The target is a YbgC/YbaW family acyl-CoA thioester hydrolase from Pseudomonadota.

Target sequence: MDWDYPQPFILPVMPQAGDIDGLNHTNNAVYVRWCEQAGWAHSEGLGLSLDDYRRLDRAMAIRRGDYAYLLPTVEGEALSLATWLVGGDGKLTMERRFQLVRDSDGATVLRGRWELVCIEIGSGRPRRMPAAFLDTYMPVVVAAPTA

Starting binder sequence: DPGRVYRYEVDGRVDGRRKRVTLALRELARTPRVVRAAARFRYPDDDGRLVTVDGLAAYAPPSPFPGDLDVVVMRDNSVLVTARARPLSDSARR

Computed backbone of the complex, before any changes:
């Protein structure tokens, strides 16, 4: 078993020519962009839209992001980016994890972690998650890595 | 199985909007961690015209297979559709 947690949401990604830095590796900022894309796609797949965020005036904002860059990647590599919600206090905060795997050899090339906090979009202040967020996210929180 | 086509009818999101989507997945490659599939999805646009879009999907192999999927369809590193999908009960015939 190669995924850190069960039941990943998977985003297929591939470094493009414009993603490559002067050392012929994928620029580190690209991985962050993919993680953000995966987080948005996961939420959208669970049923939350931009219209819902605007109507509720709430979003889950990244308070802290941590990334471990384990192996470089190059243009044209097929990669699988997994993400999970792995924790939440049922009120204000959630934790999201990421694992990026190179399809050719199964190597983990990046791990990421977000501390998320629910904010009021208009003010940027922390605000309790509305019922819509709790009903959407809490059922899909994975408890722990499988043995 | 490579070459098999699995068909779904689901409420998905296309460009952030909820749409009834038909989705066909043809497996291209499989590892214990991930299935990669050619994806074709169809939906009516705002004018009622049927739109057909092709892309790439990746997902964890469901257990049992075929089973429910959380799927995203991509093209050129852009998300085209996201869906939570159940297999159609008569997908092998259809």
């Amino acid at each position: 078993m190669d995924w850190d947690y069960p039941q990943p949401f998977i985003l297929p990604v591939m470094p493009q020519a414009g993603d490559i830095d002067g050392l012929n590796h994928t620029n580190n900022a690209v991985y962050v962009r993919w993680c953000e894309q995966a987080g948005w796609a996961h939420s959208e797949g669970l049923g939350l839209s931009l219209d819902d965020y605007r109507r509720l005036d709430r979003a889950m904002a990244i308070r802290r992001g941590d990334y471990a860059y384990l192996l470089p990647t190059v243009e044209g590599e097929a990669l699988s980016l997994a993400t999970w919600l792995v924790g939440g206090d049922g009120k204000l905060t959630m934790e999201r994890r990421f694992q990026l795997v190179r399809d050719s050899d199964g190597a983990t090339v990046l791990r990421g972690r977000w501390e998320l906090v629910c904010i009021e979009i208009g003010s940027g202040r922390p605000r309790r998650m509305p019922a819509a967020f709790l009903d959407t996210y809490m059922p899909v929180v994975v408890a722990a890595p499988t043995a | 199985d490579p070459g098999r086509v699995y068909r779904y009818e689901v409420d998905g999101r296309v460009d952030g909007r909820r749409k009834r989507v038909t989705l066909a997945l043809r497996e291209l490659a499989r590892t214990p961690r991930v299935v990669r599939a050619a994806a074709r999805f169809r939906y009516p646009d705002d004018d009622g015209r049927l739109v057909t879009v092709d892309g790439l999907a990746a997902y964890a192999p469901p257990s049992p297979f075929p089973g429910d999927l959380d799927v995203v369809v991509m093209r050129d590193n852009s998300v085209l559709v996201t869906a939570r999908a159940r297999p159609l009960s008569d997908s092998a015939r259809r």

All structures and binding outcomes here are predictions from modeled complexes of target and binder, not measurements.

Q: Binder R33 sits in a loop, where it packs against target D2 and W3 and makes a backbone hydrogen bond to W3. What does R33->K do?

A: Predicted affinity stays about the same, and the starting binder remains the working design. The lysine keeps those contacts, adds packing against target M1 and V101, and hydrogen-bonds to the M1 backbone. Binder R36 also gains a hydrogen bond to the backbone of target L79. One long, positive side chain seems to stand in for another, with no net benefit from the added contacts.

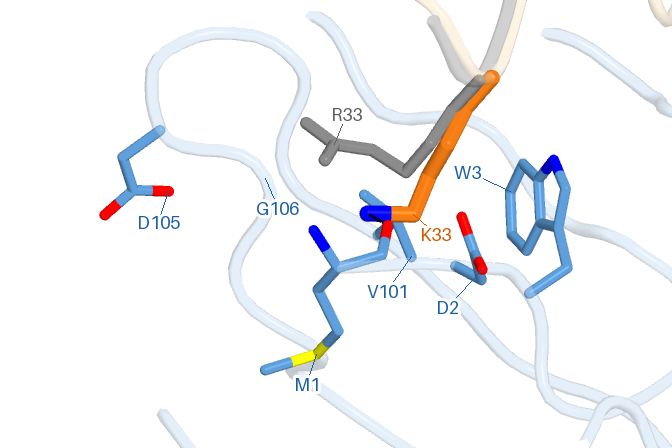
R33->K near target M1, D2, W3 and V101, with the old side chain in gray, the new one in orange and target residues in blue. Only one of the repeated predictions is pictured each time, with dashes for its possible hydrogen bonds; the text follows the consensus of the predictions, so the two can differ.

Q: Binder V72 lies on the fifth strand, against target F9 and L11. How does V72->Q fare?

A: The edit is predicted to weaken binding and is dropped. The variant has no reliable modeled position on the target, so its contacts are unknown. Valine favors strands and matches these nonpolar neighbors, whereas glutamine probably brings an amide to a place that offers it few hydrogen bonds.

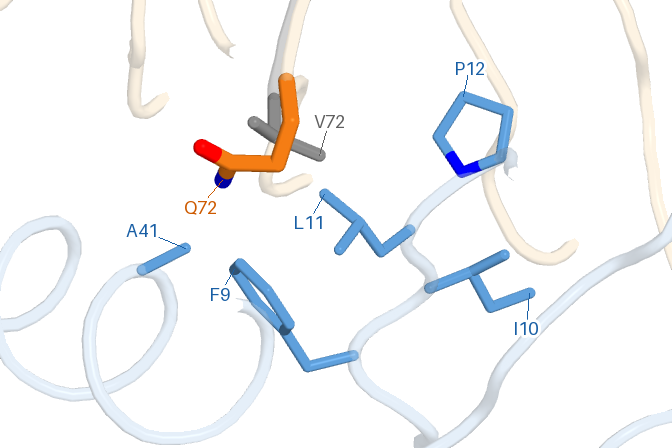
V72->Q with target F9, I10, L11, P12 and A41.

Q: Binder A57, on the fourth strand, only grazes target P12. What follows from A57->Y?

A: No real change in binding is predicted, so the working design stands. The tyrosine finds no lasting target contact. Elsewhere, binder R33 and R36 gain hydrogen bonds to the backbones of target G106 and L79, binder A58 reaches target I10, and binder R13 loses its bond to the target G47 backbone. The ring probably points away from the interface.

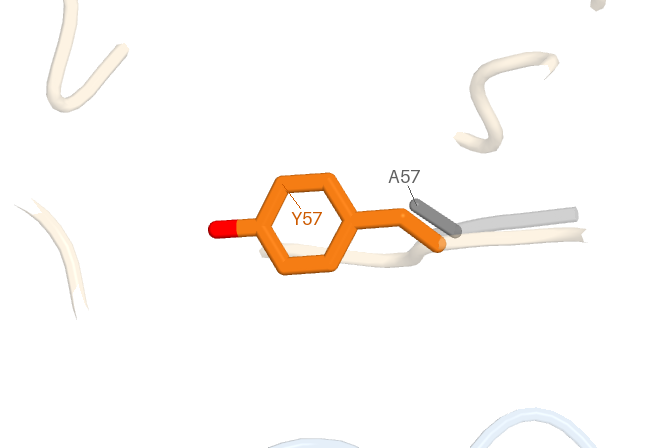
A57->Y, with no target residue near enough to be drawn.

Q: Binder R13, on the first strand, packs against target E44 and S49, hydrogen-bonds to the G47 backbone and forms a salt bridge with D52. Binder R33 lies against target D2 and W3, and binder A58 against target P12. What about R13->V + R33->K + A58->L?

A: This variant is expected to be a weaker binder and is set aside. Its placement on the target is uncertain. R33->K was neutral alone, which casts suspicion on the other edits without separating them. Valine cannot make the polar contacts of R13, and leucine may crowd target P12.

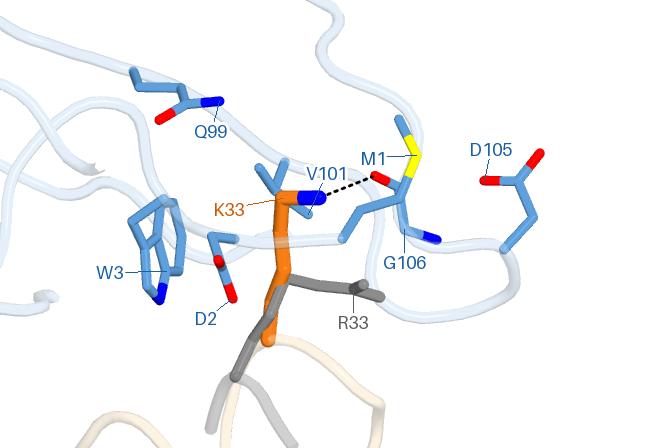
The R33->K edit of this variant, with target M1, D2, W3 and V101 among its neighbors.

Q: Binder R36, on the third strand, forms a salt bridge with target D103. What is the effect of R36->M?

A: Predicted affinity falls sharply, and the arginine stays. Modeling yields no dependable complex. Methionine is long and flexible like arginine but uncharged, so loss of the salt bridge is a likely cause.

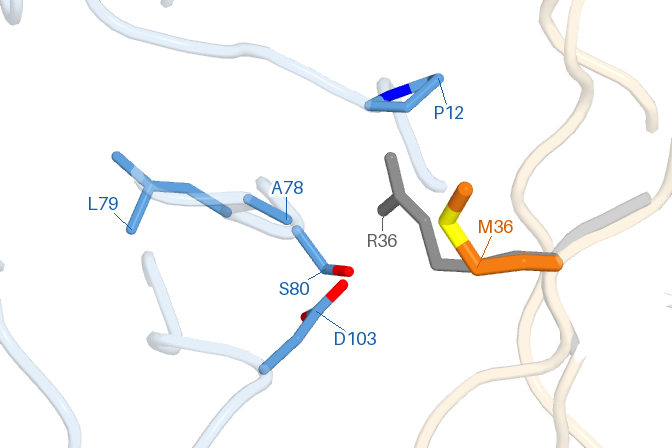
R36->M laid onto the earlier design's pose, near target P12, A78, L79, S80 and D103.

Q: At the same position, what does R36->I do in place of the arginine paired with target D103?

A: It too is predicted to diminish binding greatly and is discarded, again without a trustworthy bound arrangement. Isoleucine suits a strand but cannot pair with aspartate. Since differently shaped nonpolar residues fare alike, the missing charge and hydrogen bonding probably matter more than shape.

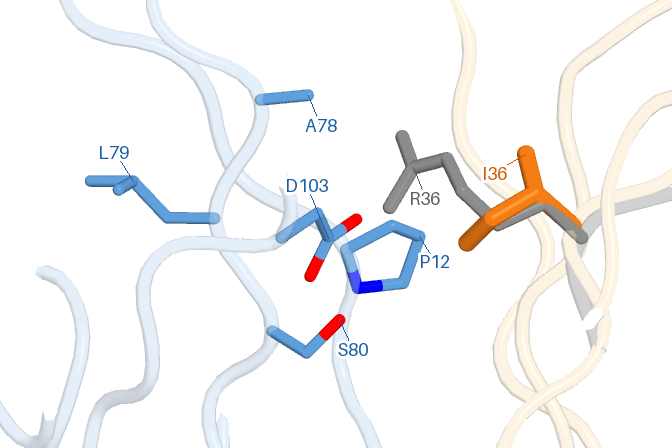
R36->I overlaid on the earlier design's pose, with target P12, A78, L79, S80 and D103.

Q: Binder R33 still rests against target D2 and W3, with its backbone bonded to W3. How does R33->L compare?

A: The edit is predicted to strengthen binding, and the variant becomes the working design. Leucine keeps those contacts and adds packing against target M1 and V101, while binder A58 picks up target I10. Lysine reached M1 and V101 too, so those contacts alone do not explain the gain. In this design, an uncharged side chain may settle more easily against the largely nonpolar patch.

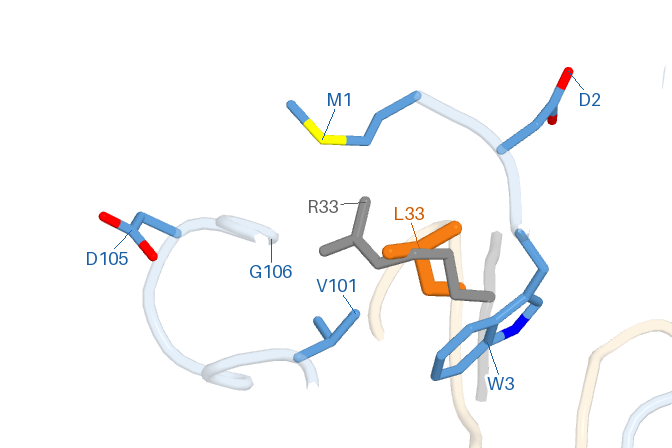
R33->L beside target M1, D2, W3, V101, D105 and G106.

Q: Binder D70, on the fifth strand, packs against target F9. What happens with D70->P?

A: Predicted affinity rises, and the proline is carried forward. It retains F9 and also meets target H42, G45 and L46, at and just beyond the end of a helix. Proline often disrupts strands, but here its ring probably fits the surface around F9 and L46 better than a charged carboxylate does.

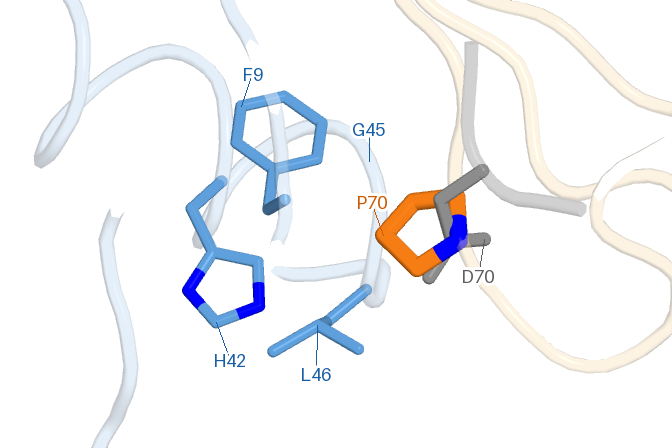
D70->P with target F9, H42, G45 and L46.

Q: Binder T31, on the second strand, only brushes target D103. What comes of T31->L?

A: This is expected to help, and it joins the working design. Leucine packs against D103. Binder V34 shifts from target I10 to D103, and binder A58 also leaves I10. The longer side chain probably spans a gap to the target loop, although the accompanying shifts make that explanation tentative.

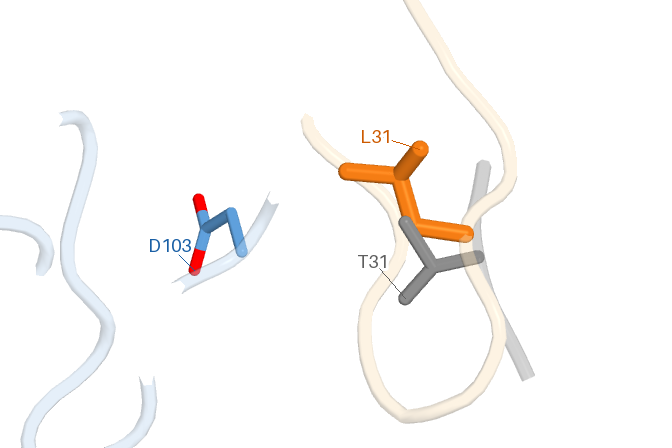
T31->L next to target D103.

Q: Binder L33 now packs against target M1, D2, W3, V101 and G106, keeping the backbone bond to W3. Binder D68 and L80, on the fifth and sixth strands, have no lasting target contacts. How does L33->R + D68->A + L80->V fare?

A: The combination is expected to be a much weaker binder and is not kept. Arginine retains most of the leucine's contacts and hydrogen-bonds to the G106 backbone, while binder A68 and V80 stay clear of the target. Binder V34 moves from target D103 back to I10, which binder A58 also regains. These contacts do not explain so large a loss. An effect on the binder's own fold is possible, but no edit can be singled out.

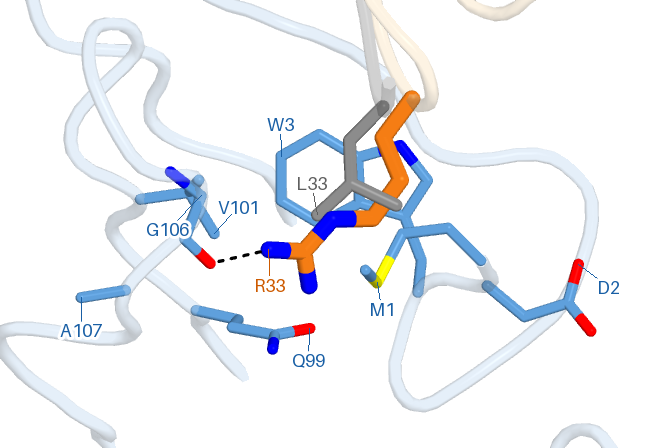
The L33->R edit of this variant, near target M1, D2, W3, V101 and G106.

Q: Binder A60 sits in a loop against target P8. With binder L33 still on the patch around target W3 and binder D68 off the interface, what does L33->R + A60->S + D68->A do?

A: It is predicted to weaken binding, leaving the working design unchanged. The arginine hydrogen-bonds to the backbones of target D2 and G106, the serine still touches P8, and the new alanine skims target L46. Binder V34 and A58 shift as in the previous variant. New hydrogen bonds evidently do not guarantee a gain, and this variant alone cannot assign the loss.

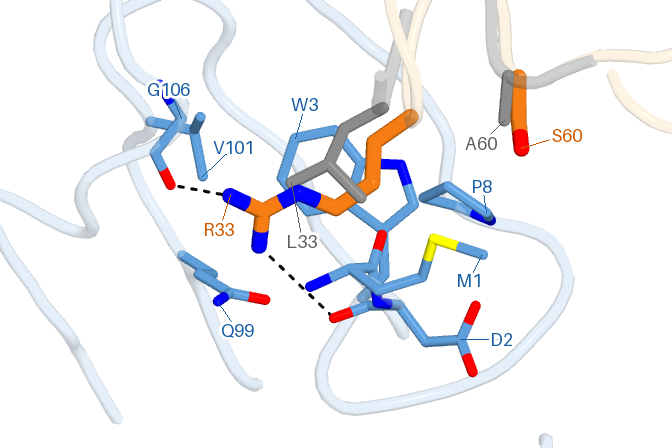
L33->R and A60->S, with target M1, D2, W3, P8 and V101 among the residues drawn.

Q: What does A60->S do by itself, replacing the alanine that touches target P8?

A: The edit is expected to hurt, so the alanine remains. Serine packs against P8 just as alanine does, and the contacts reveal no cause. Its hydroxyl may be poorly satisfied beside the nonpolar proline ring. This edit could account for some or all of the previous variant's loss.

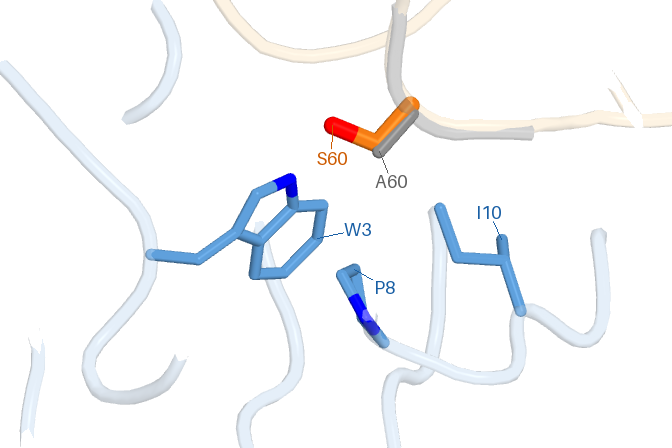
A60->S near target W3, P8 and I10.

Q: On the third strand, binder V34 and R36 both pack against target D103, and R36 makes the salt bridge. Binder R84, on the sixth strand, packs against target L46 and hydrogen-bonds to its backbone. What is the outcome of V34->I + R36->K + R84->L?

A: Predicted affinity falls steeply, and the edits are dropped. The isoleucine lies against target W3, I10 and S80 instead, the lysine keeps the salt bridge without the packing, and the leucine only grazes target G45. Binder R13 regains its bond to the target G47 backbone, while binder N77 loses touch with target V13. Looser packing around D103 and the lost bond to L46 are both plausible causes. Preserving the salt bridge is not enough in this combination.

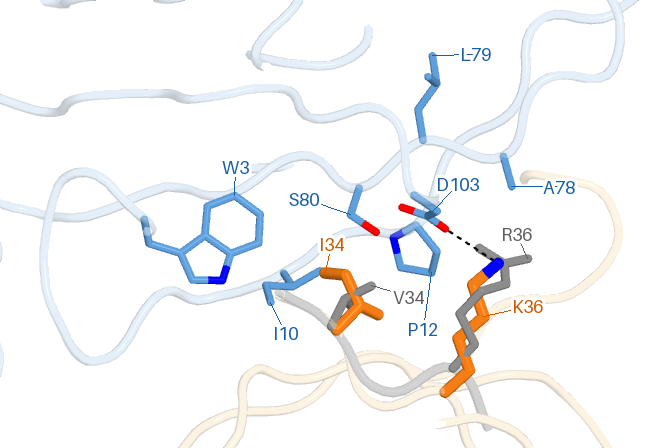
V34->I and R36->K with target W3, I10, P12, L79, S80 and D103.

Q: Binder M74, on the fifth strand, packs against target L11 and P12. What about M74->E?

A: A large drop in affinity is predicted, and the methionine stays. Glutamate keeps P12 but loses L11. Other packing disappears too: binder V34 with target D103, binder L56 with target P12, and binder N77 with target V13. A charge on this nonpolar surface is probably costly and seems to loosen the surrounding interface.

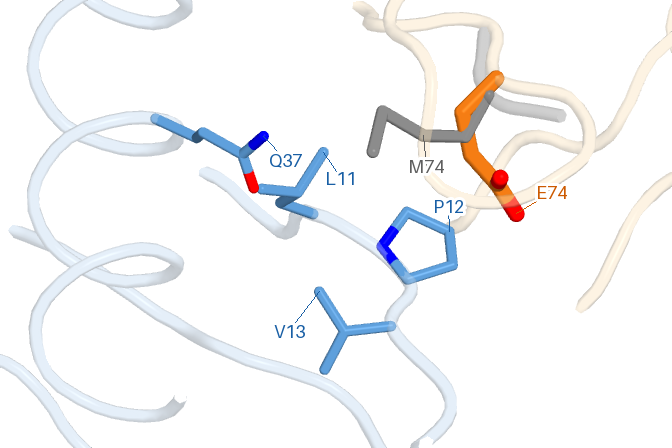
M74->E with target L11, P12, V13 and Q37.

Q: On the second strand, binder V21 makes no lasting target contact and binder L31 packs against target D103. Binder L33 covers target M1, D2, W3, V101 and G106. How does V21->G + L31->F + L33->R fare?

A: The combination is predicted to boost binding and becomes the working design. Glycine stays off the target, phenylalanine reaches both D103 and S104, and arginine hydrogen-bonds to the D2 and G106 backbones while still packing against M1, W3, V101 and G106. Binder V34 regains target I10, and binder R36 bonds to the target L79 backbone. The broader ring may cover the target loop better, but none of these edits is isolated. Arginine at binder position 33 also appeared in variants with lower predicted affinity, so its value may depend on its neighbors.

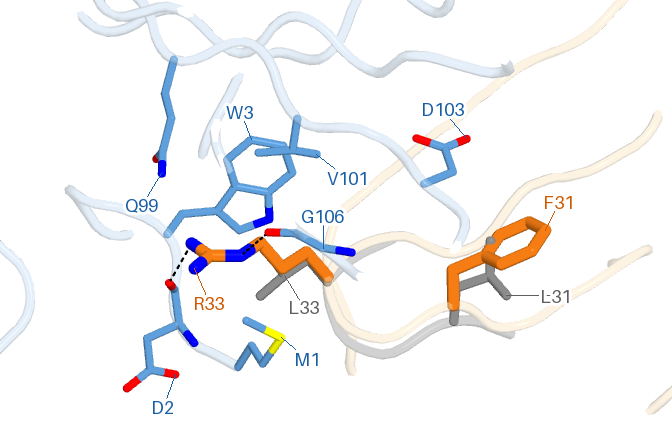
L33->R and L31->F near target M1, D2, W3, V101, D103 and G106.

Q: Binder R13 now packs only against target E44, which binder G16 grazes from a loop. Binder L56, on the fourth strand, rests on target P12. What does R13->Y + G16->R + L56->F do?

A: Predicted binding is essentially unchanged, and the working design is retained. The tyrosine packs against target E44 and S49, and the new arginine reaches target L50. The phenylalanine only skims P12, which binder R36 now contacts. Gains and losses may cancel, or these positions may simply be tolerant.

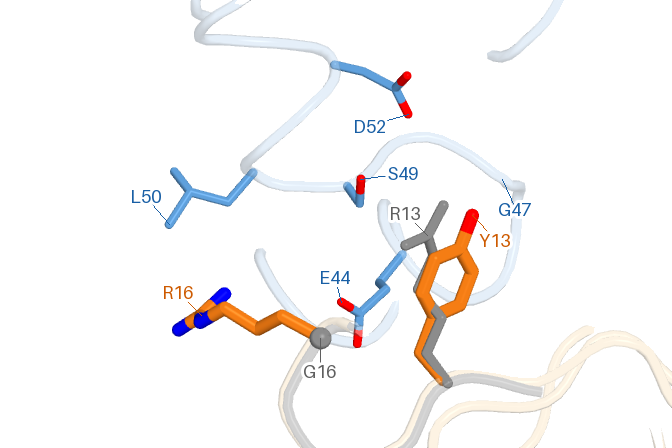
R13->Y and G16->R with target E44, G47, S49, L50 and D52.

The best design overall is the one produced by V21->G + L31->F + L33->R. It differs from the start by V21->G + T31->F + D70->P, with position 33 back at arginine. It is expected to be a much stronger binder than the starting design, and its interface is modeled with confidence.

Final binder sequence: DPGRVYRYEVDGRVDGRRKRGTLALRELARFPRVVRAAARFRYPDDDGRLVTVDGLAAYAPPSPFPGDLPVVVMRDNSVLVTARARPLSDSARR

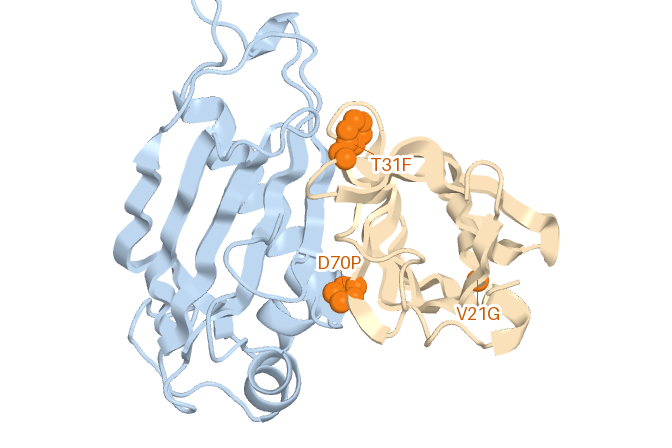
The final complex, with the target in pale blue, the binder in pale orange and the side chains that differ from the start as orange spheres.

The predictions favor a binder that covers the target's F9 to P12 strand and neighboring P8 with nonpolar side chains. Binder V72 and M74 lie against F9, L11 and P12, A60 meets P8, and P70 links F9 to G45 and L46. Polar replacements at binder positions 60 and 72 are disfavored, a negative charge at 74 strongly so, and proline is preferred to aspartate at 70.

At the target loop around D103, the predictions favor arginine at binder position 36 for the salt bridge and a large nonpolar residue, leucine or phenylalanine, at 31. Nonpolar replacements at 36 should be avoided. Binder position 33 accepts leucine, lysine or arginine against target M1, W3 and V101, with the preference apparently depending on context and the backbone bond to W3 a recurring feature.

Binder N77, V79 and T82 complete the modeled interface around target V13, M14, Q37, A41 and E44, though no variant tests them. Added bulk at binder position 57, or at 13, 16 and 56 together, brings no predicted gain, and extra contacts alone are a poor guide to which edits the predictions favor.